User: What is the starting design, and how does it sit on its target?

Expert: It is a nanobody against a CENP-V/GFA domain-containing protein from Mycosphaerellales.

Target: MPMTATCHCGSISITAPHLPAYINDCQCGVCHRYGGAWGYYTVDEVSIDRREGASTKKYIWGDRECEFHFCEQCGGVVFWWPTEKGLAKSREMGVNTRMVDPGLLLRVERRWTFVD

Starting binder: QVQLVETGGGLVQPGGSLKLSCAASGSISSLNLVGWYRQAPGKQRELVATMYRDGATNSEDSVKGRFTISRDNAKNTVYLQMNSLKPEDTAVYYCNAMSLEDFPEQYWGQGTQVTVSS

Predicted structure:
């Protein structure tokens, strides 16, 4: 069953082929401020869509292996994507499940991580 | 927009070779990654080989030493040379490319069938 994450204004969406195995409610400095609750996939599994003229801005911090994408219009953080540096190590990406209809996620395991 | 078209698939005997081509409608030298995936019936699509913008390559363990990714920037074409083919290599092979400028874009070809059988 596909899962679609969409920012509030509807301009940016990302579709995954299934619900995540678990949701990581990451408590690191960046993620807890964004409210990031990640479902993990590989870049080849997901499809990103945007309305005409819409885009994201990206924030890169730390080891510069991930870029966090937020909608230019409404500010919602929809996903993180590996940078070119990150892609040399892994094809993993994260979908922010805060952007998913919460009714779809009721039975998905949640984990909490506390990392630097 | 980049369109990708794979060619070169077919039927080959075990131990044989094939060279797949992926023609791109735009410049491949400006893309952050180009690569090959494959999907066998009833299995998940898996990465086979990757080439980065700087020319560095990586092949997955199951094909390392047997498959080589390369490119020809003048022809906007990516290749997968497949040697010492095994029945386990039977799959649809897909060309993939990614741009990471301001917004991540991925492009997929329609795939080409490779069948390794006696």
């Amino acid at each position: 069953m596909p899962m679609t994450a969409t920012c509030h204004c509807g301009s940016i969406s990302i579709t995954a082929p299934h619900l995540p195995a678990y949701i990581n409610d990451c408590q690191c400095g960046v993620c807890h401020r964004y409210g990031g609750a990640w479902g993990y996939y590989t870049v080849d599994e997901v499809s990103i869509d945007r309305r005409e003229g819409a885009s994201t801005k990206k924030y890169i911090w730390g080891d510069r292996e991930c870029e966090f994408h937020f909608c230019e219009q409404c500010g919602g953080v929809v996903f993180w994507w590996p940078t070119e540096k990150g892609l040399a190590k892994s094809r993993e990406m994260g979908v922010n499940t805060r952007m998913v209809d919460p009714g779809l996620l009721l039975r998905v395991e949640r984990r909490w991580t506390f990392v630097d | 927009q980049v369109q990708l078209v794979e060619t070169g698939g077919g039927l080959v005997q075990p131990g044989g070779s094939l060279k797949l081509s992926c023609a791109a409608s735009g410049s491949i030298s400006s893309l952050n990654l180009v690569g090959w995936y494959r999907q066998a019936p009833g299995k998940q699509r898996e990465l086979v080989a990757t080439m980065y913008r700087d020319g560095a390559t990586n092949s997955e363990d199951s094909v390392k030493g047997r498959f080589t990714i390369s490119r020809d920037n003048a022809k906007n074409t990516v290749y997968l040379q497949m040697n010492s083919l095994k029945p386990e290599d039977t799959a649809v092979y897909y060309c993939n490319a990614m741009s990471l400028e301001d917004f991540p874009e991925q492009y997929w070809g329609q795939g080409t069938q490779v069948t390794v059988s006696s």

Numbering is sequential along each chain, without an antibody scheme. The binder's CDR3 lies across target strands bearing Ile48, Arg50, Phe79 and Trp81. CDR1 and CDR2 meet a helix carrying target Glu84, Leu87 and Ala88, while the framework reaches target Asp44 and Arg91. All structures and effects here come from prediction, with no binding measured. Each step is compared with the reference, the best design so far.

User: Binder Tyr52 touches target Ala88 and hydrogen-bonds to the Leu87 backbone, while Asn58 has no steady contact. What would you anticipate from Y52F/N58K?

Expert: A predicted improvement, making this the reference. Phe52 rests against target Glu84, Leu87 and Ala88, and binder Lys58 grazes Ala88. The hydroxyl seems dispensable, though neither mutation can take sole credit.

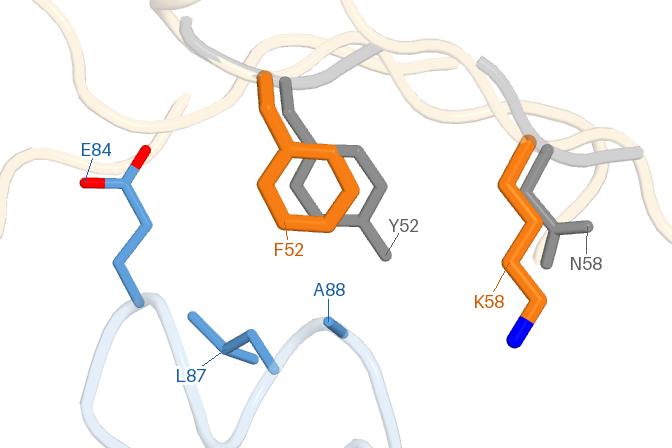
Y52F/N58K beside target Glu84, Leu87 and Ala88, with old side chains gray, new ones orange and target residues blue. Only one of the repeated predictions is pictured each time, with dashes for its possible hydrogen bonds; the description keeps to bonds found in a majority of the models.

User: Binder Leu100 touches target Glu84, and its backbone bonds to target Lys58. Is L100Y harmful or helpful?

Expert: Harmful, the prediction says. Tyr100 reaches target Trp81, Thr83, Glu84 and Leu87, but the Lys58 bond goes, as do contacts from binder Phe52 and Gln106. The ring may displace its neighbors.

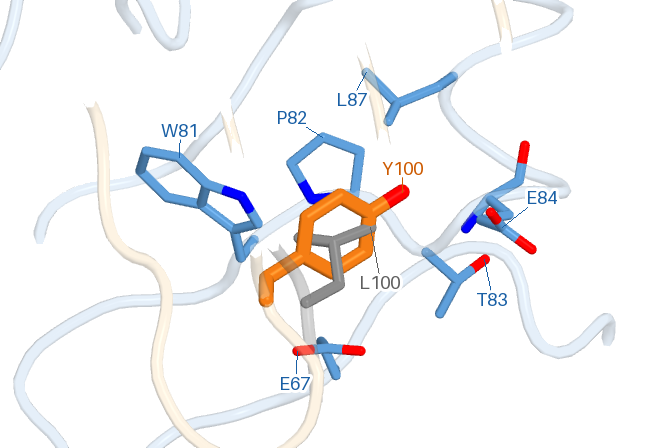
L100Y with target Trp81, Thr83, Glu84 and Leu87.

User: In the binder, Asn32 hydrogen-bonds to target Glu84, and Phe103 lies against target Ile48, Arg50 and Thr56. What does N32W/F103S do to affinity?

Expert: It sharply reduces predicted affinity. Trp32 leans on target Thr83, Glu84 and Leu87, while binder Leu33 loses Leu87. Ser103 gives up Ile48 and bonds to target Ser55 and Thr56. Crowding at the helix or lost nonpolar contact could be responsible.

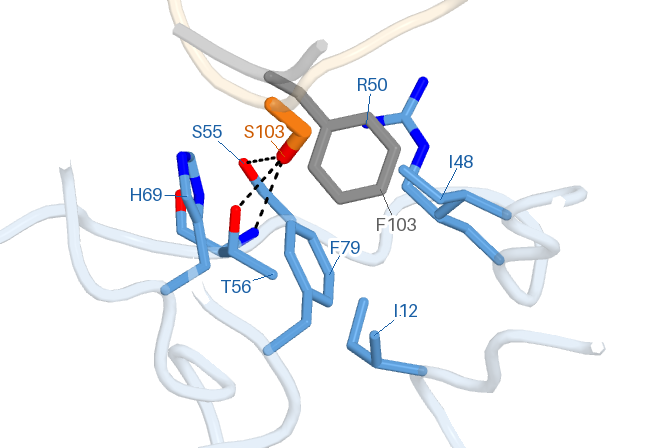
F103S with target Ile48, Arg50, Ser55 and Thr56.

User: Any benefit from F103G alone, removing that ring from target Ile48, Arg50 and Thr56?

Expert: No benefit or harm is predicted. Gly103 only brushes target Arg50 and His69, while the backbone of binder Pro104 bonds to Arg50, perhaps compensating. The ring looks expendable, which casts suspicion on Trp32 in the previous step.

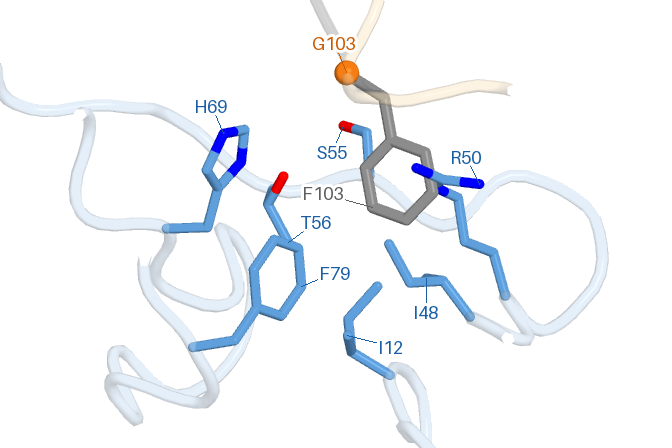
F103G with target Ile48, Arg50, Thr56 and His69.

User: Would F52W/R53P/L100I/D102P loosen the hold? Binder Phe52 sits on the target helix, Arg53 grazes Glu84, Leu100 contacts Lys58 and Glu84, and Asp102 skims Thr56 and His69.

Expert: Yes, the modelled hold loosens. Trp52 reaches target Arg91, Pro53 meets Glu84, Ile100 loses the backbone bond to target Lys58, and Pro102 just brushes that lysine. Framework hydrogen bonds to target Asp44 and Arg91 disappear, and binder Glu101 nears the like-charged target Glu67. The blame cannot be divided.

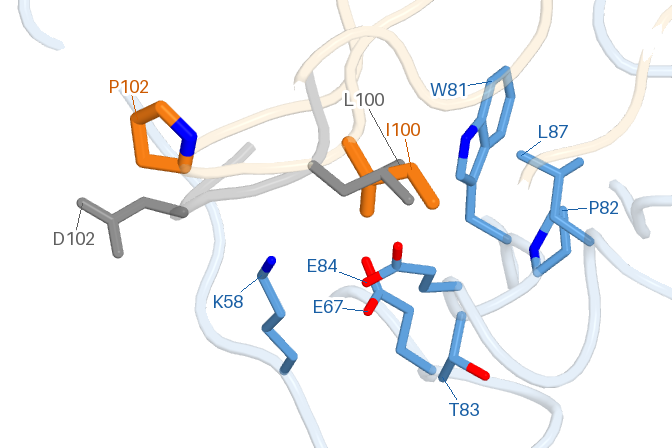
L100I/D102P with target Lys58, Glu67, Trp81 and Glu84.

User: Back to binder Phe103, against target Ile48, Arg50 and Thr56. What would you expect from F103I?

Expert: An improvement in predicted binding, and a new reference. Ile103 keeps those partners and adds target Ile12 and Phe79, while binder Asp102 gains a salt bridge to Arg50. A compact, branched side chain probably fits this hydrophobic patch better than a flat ring.

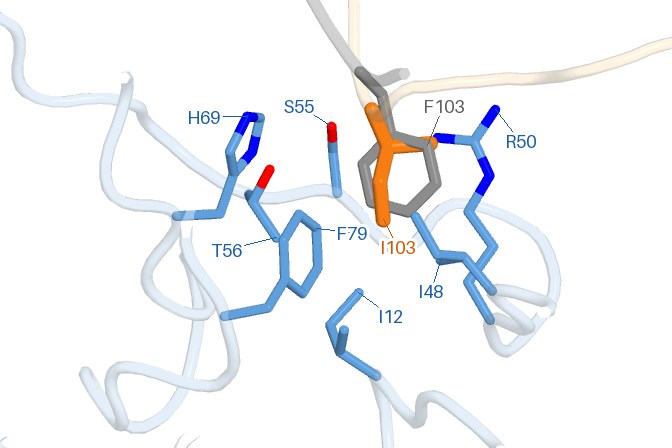
F103I with target Ile12, Ile48, Arg50, Thr56 and Phe79.

User: Binder Phe52 now covers target Leu87 and Ala88, and Ile103 occupies that patch. Does F52L/I103L help or hurt?

Expert: Neither, as modelled, so the reference stays. Leu52 keeps both partners, and Leu103 loses only target Ile12. Similar nonpolar side chains seem able to stand in.

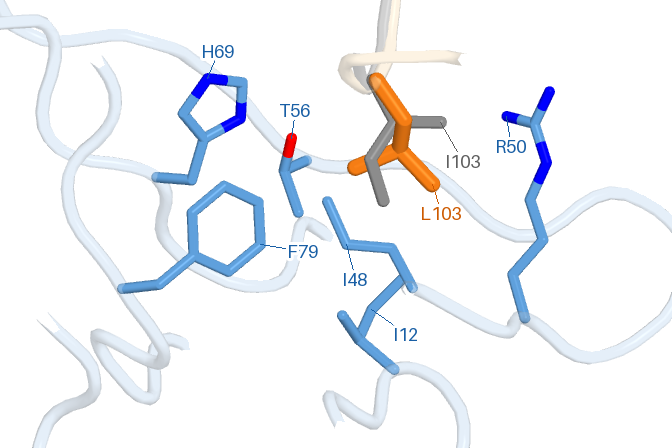
I103L with target Ile12, Ile48, Arg50 and Phe79.

User: How does N32Y/F52L affect affinity, given binder Asn32's bond to target Glu84 and Phe52's contact with Leu87 and Ala88?

Expert: Predicted affinity falls steeply. Tyr32 finds no steady partner, and Leu52 shifts to target Glu84. Since Leu52 was tolerated in the previous step, an aromatic at 32 is again the likelier problem, though it is not isolated.

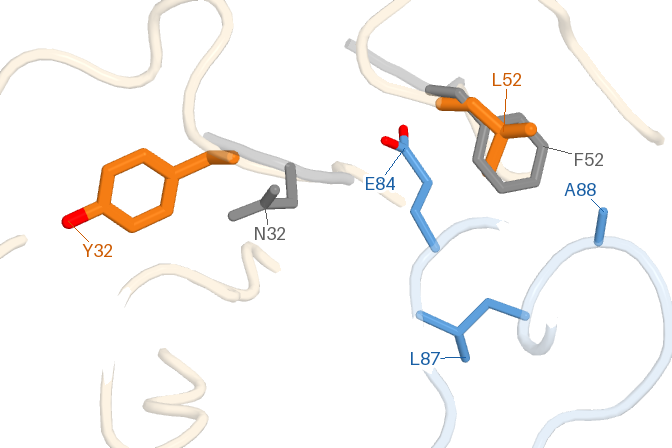
F52L/N32Y with target Glu84, Leu87 and Ala88.

User: Binder Asp102 has that salt bridge to target Arg50 and a hydrogen bond to Ser55. Any gain from D102G?

Expert: No computed gain or loss. Gly102 gives up both and merely skims target Lys58 and His69. Those polar links may be worth little more than the contacts with water they replace.

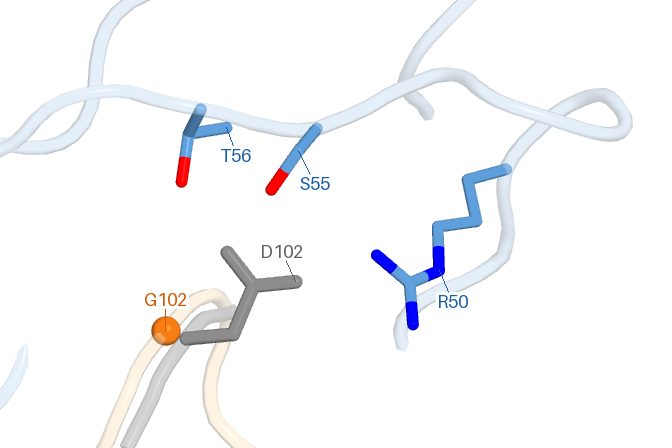
D102G with target Arg50, Ser55 and Thr56.

User: Would D102E/P104L weaken the grip? Binder Asp102 holds target Arg50 and Ser55, and Pro104 nestles among target Ile48, His69, Phe79 and Trp81.

Expert: Yes, the predicted grip weakens greatly. Glu102 has no steady contact. Leu104 bonds to Arg50 through its backbone but leaves Ile48 and Phe79, and binder Ile103 loses Ile12, Ile48 and Arg50. As Asp102 was dispensable, the likelier cause is losing the proline, whose rigid ring may shape the loop.

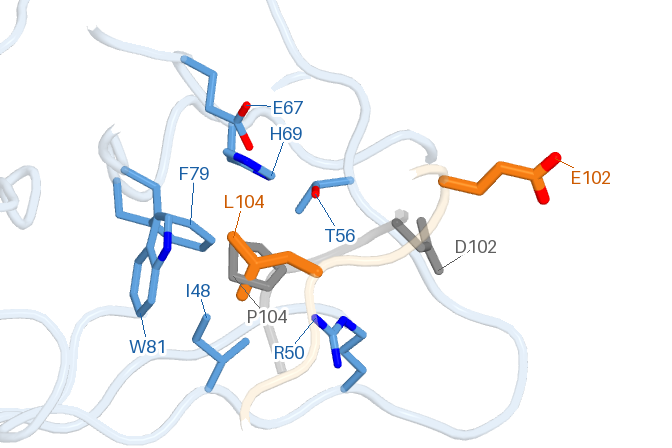
P104L/D102E with target Ile48, Arg50, His69, Phe79 and Trp81.

User: The backbone of binder Arg53 bonds to target Glu84. What would you anticipate from R53S?

Expert: Essentially no predicted change. Ser53 keeps that bond and adds one from its side chain, while binder Asn32 loses its own to Glu84. This looks like an even trade.

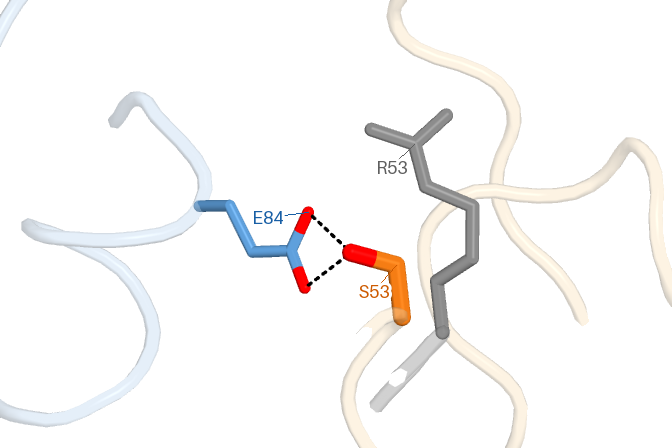
R53S with target Glu84.

User: Binder Leu33 rests on target Leu87. Is L33V helpful or harmful?

Expert: Neither, by prediction. The shorter Val33 only grazes target Glu84, Leu87 and Arg91, suggesting the leucine's contact contributes little.

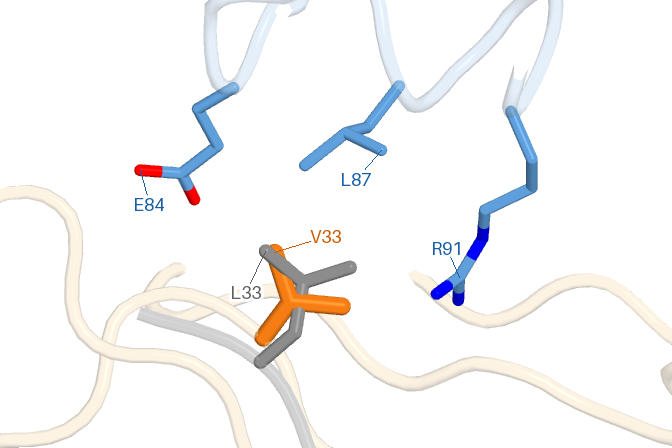
L33V with target Glu84, Leu87 and Arg91.

User: What does L100Y do on this reference, where binder Leu100 touches target Thr83 and Glu84 and bonds to target Lys58?

Expert: It greatly lowers predicted affinity. Tyr100 keeps the backbone bond this time and touches target Glu84 and Leu87, but binder Asn32 loses Glu84 and Met98 loses Leu87. Disturbed neighbors are common to both tyrosine steps, so bulk is the probable cause.

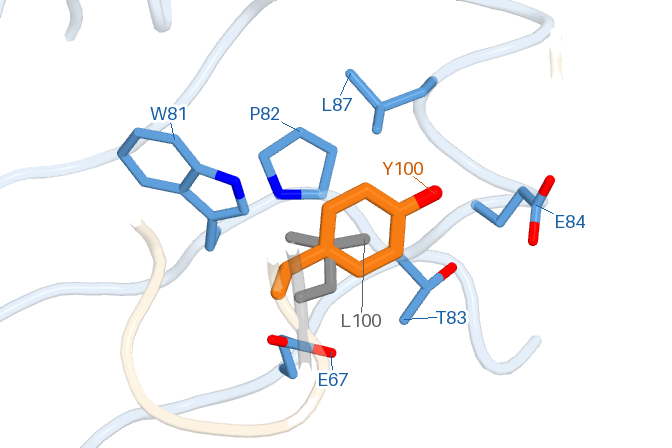
L100Y with target Thr83, Glu84 and Leu87.

User: Any benefit from R53K, where binder Arg53 bonds to target Glu84 through its backbone?

Expert: None is predicted, and no harm. Lys53 keeps the bond, though binder Lys58 loses one to the target Ala88 backbone. Arginine, serine and lysine all serve, plausibly because the main chain does the work.

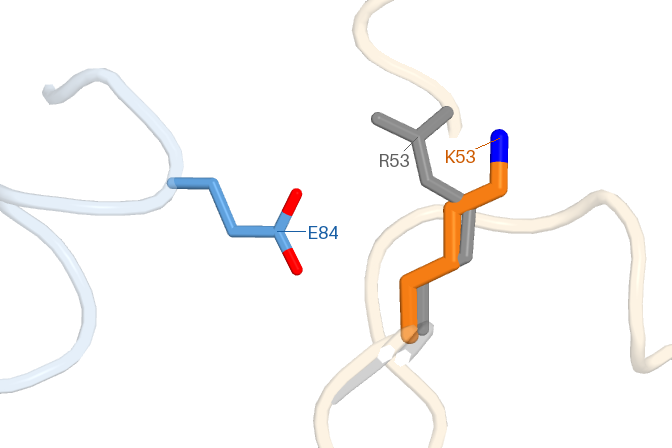
R53K with target Glu84.

User: Binder Leu33 touches target Leu87, and Gln106 bonds to the target Val43 backbone. Would L33W/Q106H loosen the hold?

Expert: Yes, by a large margin in the prediction. Both keep their contacts, with Trp33 adding target Arg91 and His106 settling against Val43 and Trp81. However, binder Tyr37 and Thr50 lose their bonds to Arg91. Tryptophan may intrude there, though histidine could share the blame.

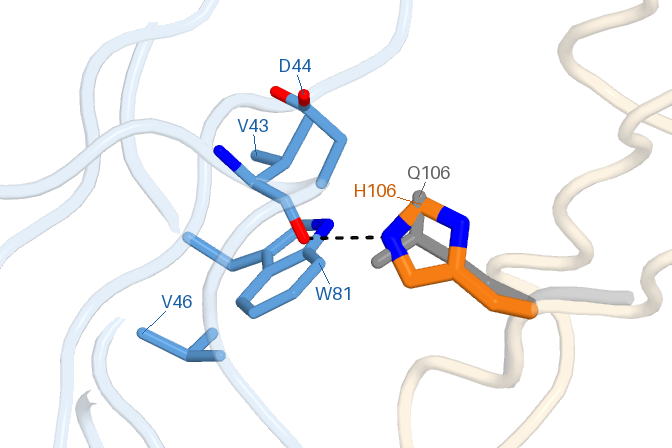
Q106H with target Val43, Asp44 and Trp81.

User: What would you expect from L31I/L33V/R53S/D102G? Binder Leu31 has no steady contact, Leu33 touches target Leu87, Arg53 bonds to Glu84, and Asp102 holds Arg50 and Ser55.

Expert: A predicted improvement, which becomes the reference. Ile31 remains without a steady partner, Val33 and Ser53 engage target Glu84, and Gly102 gives up the polar links. The contacts don't explain the gain: L33V, R53S and D102G were each neutral alone, and L31I is never isolated.

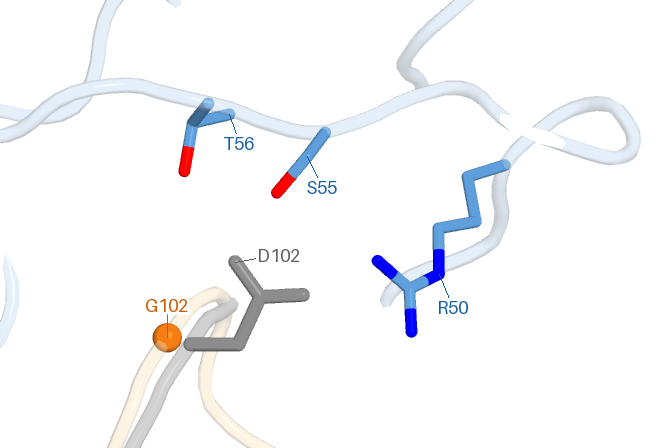
D102G with target Arg50, Ser55 and Thr56.

User: Is I31F/V34L/A56S/M98I harmful or helpful? Of those binder residues only Met98 has steady contacts, with target Val43, Trp81 and Leu87.

Expert: Harmful, as computed. Phe31, Leu34 and Ser56 make no steady contact, and Ile98 only brushes target Arg91. Losing methionine's long, flexible reach is a plausible cause, though the other mutations could alter loop shape.

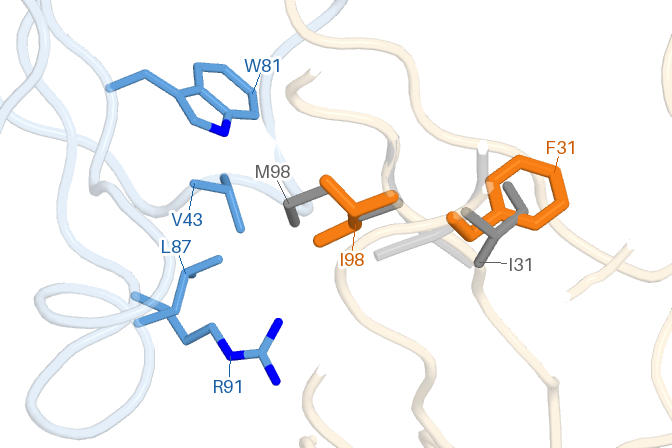
M98I/I31F with target Val43, Trp81, Leu87 and Arg91.

User: Which design comes out best?

Expert: The one carrying L31I/L33V/Y52F/R53S/N58K/D102G/F103I. It is predicted to bind far better than the start, with a confidently modelled interface.

Final binder: QVQLVETGGGLVQPGGSLKLSCAASGSISSINVVGWYRQAPGKQRELVATMFSDGATKSEDSVKGRFTISRDNAKNTVYLQMNSLKPEDTAVYYCNAMSLEGIPEQYWGQGTQVTVSS

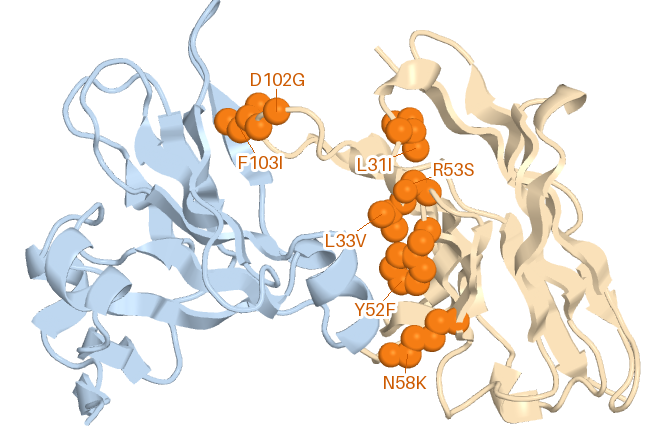
The final complex, with the target pale blue, the binder pale orange and side chains that differ from the start as orange spheres.

User: So what does this target want from a binder?

Expert: The predictions favor nonpolar side chains that fit without crowding. In the binder's CDR3, that means isoleucine or perhaps leucine at 103 and proline at 104 over target Ile48 and its neighbors, methionine at 98 spanning Val43, Trp81 and Leu87, and leucine at 100. On the helix, phenylalanine at binder 52 suits target Leu87 and Ala88, while binder 53 offers a backbone bond to Glu84.

Polar contacts surround these: binder Arg45 with target Asp44, Thr50 with Arg91, Glu105 with Arg50, and Lys58 with the Ala88 backbone. The salt bridge from binder 102 appears optional.

The predictions disfavor tyrosine at binder 100 and, less certainly because other mutations came along, aromatics at 32 or 33 and replacing Pro104 or Met98. Extra contact from a big side chain tends not to pay when neighboring residues lose theirs.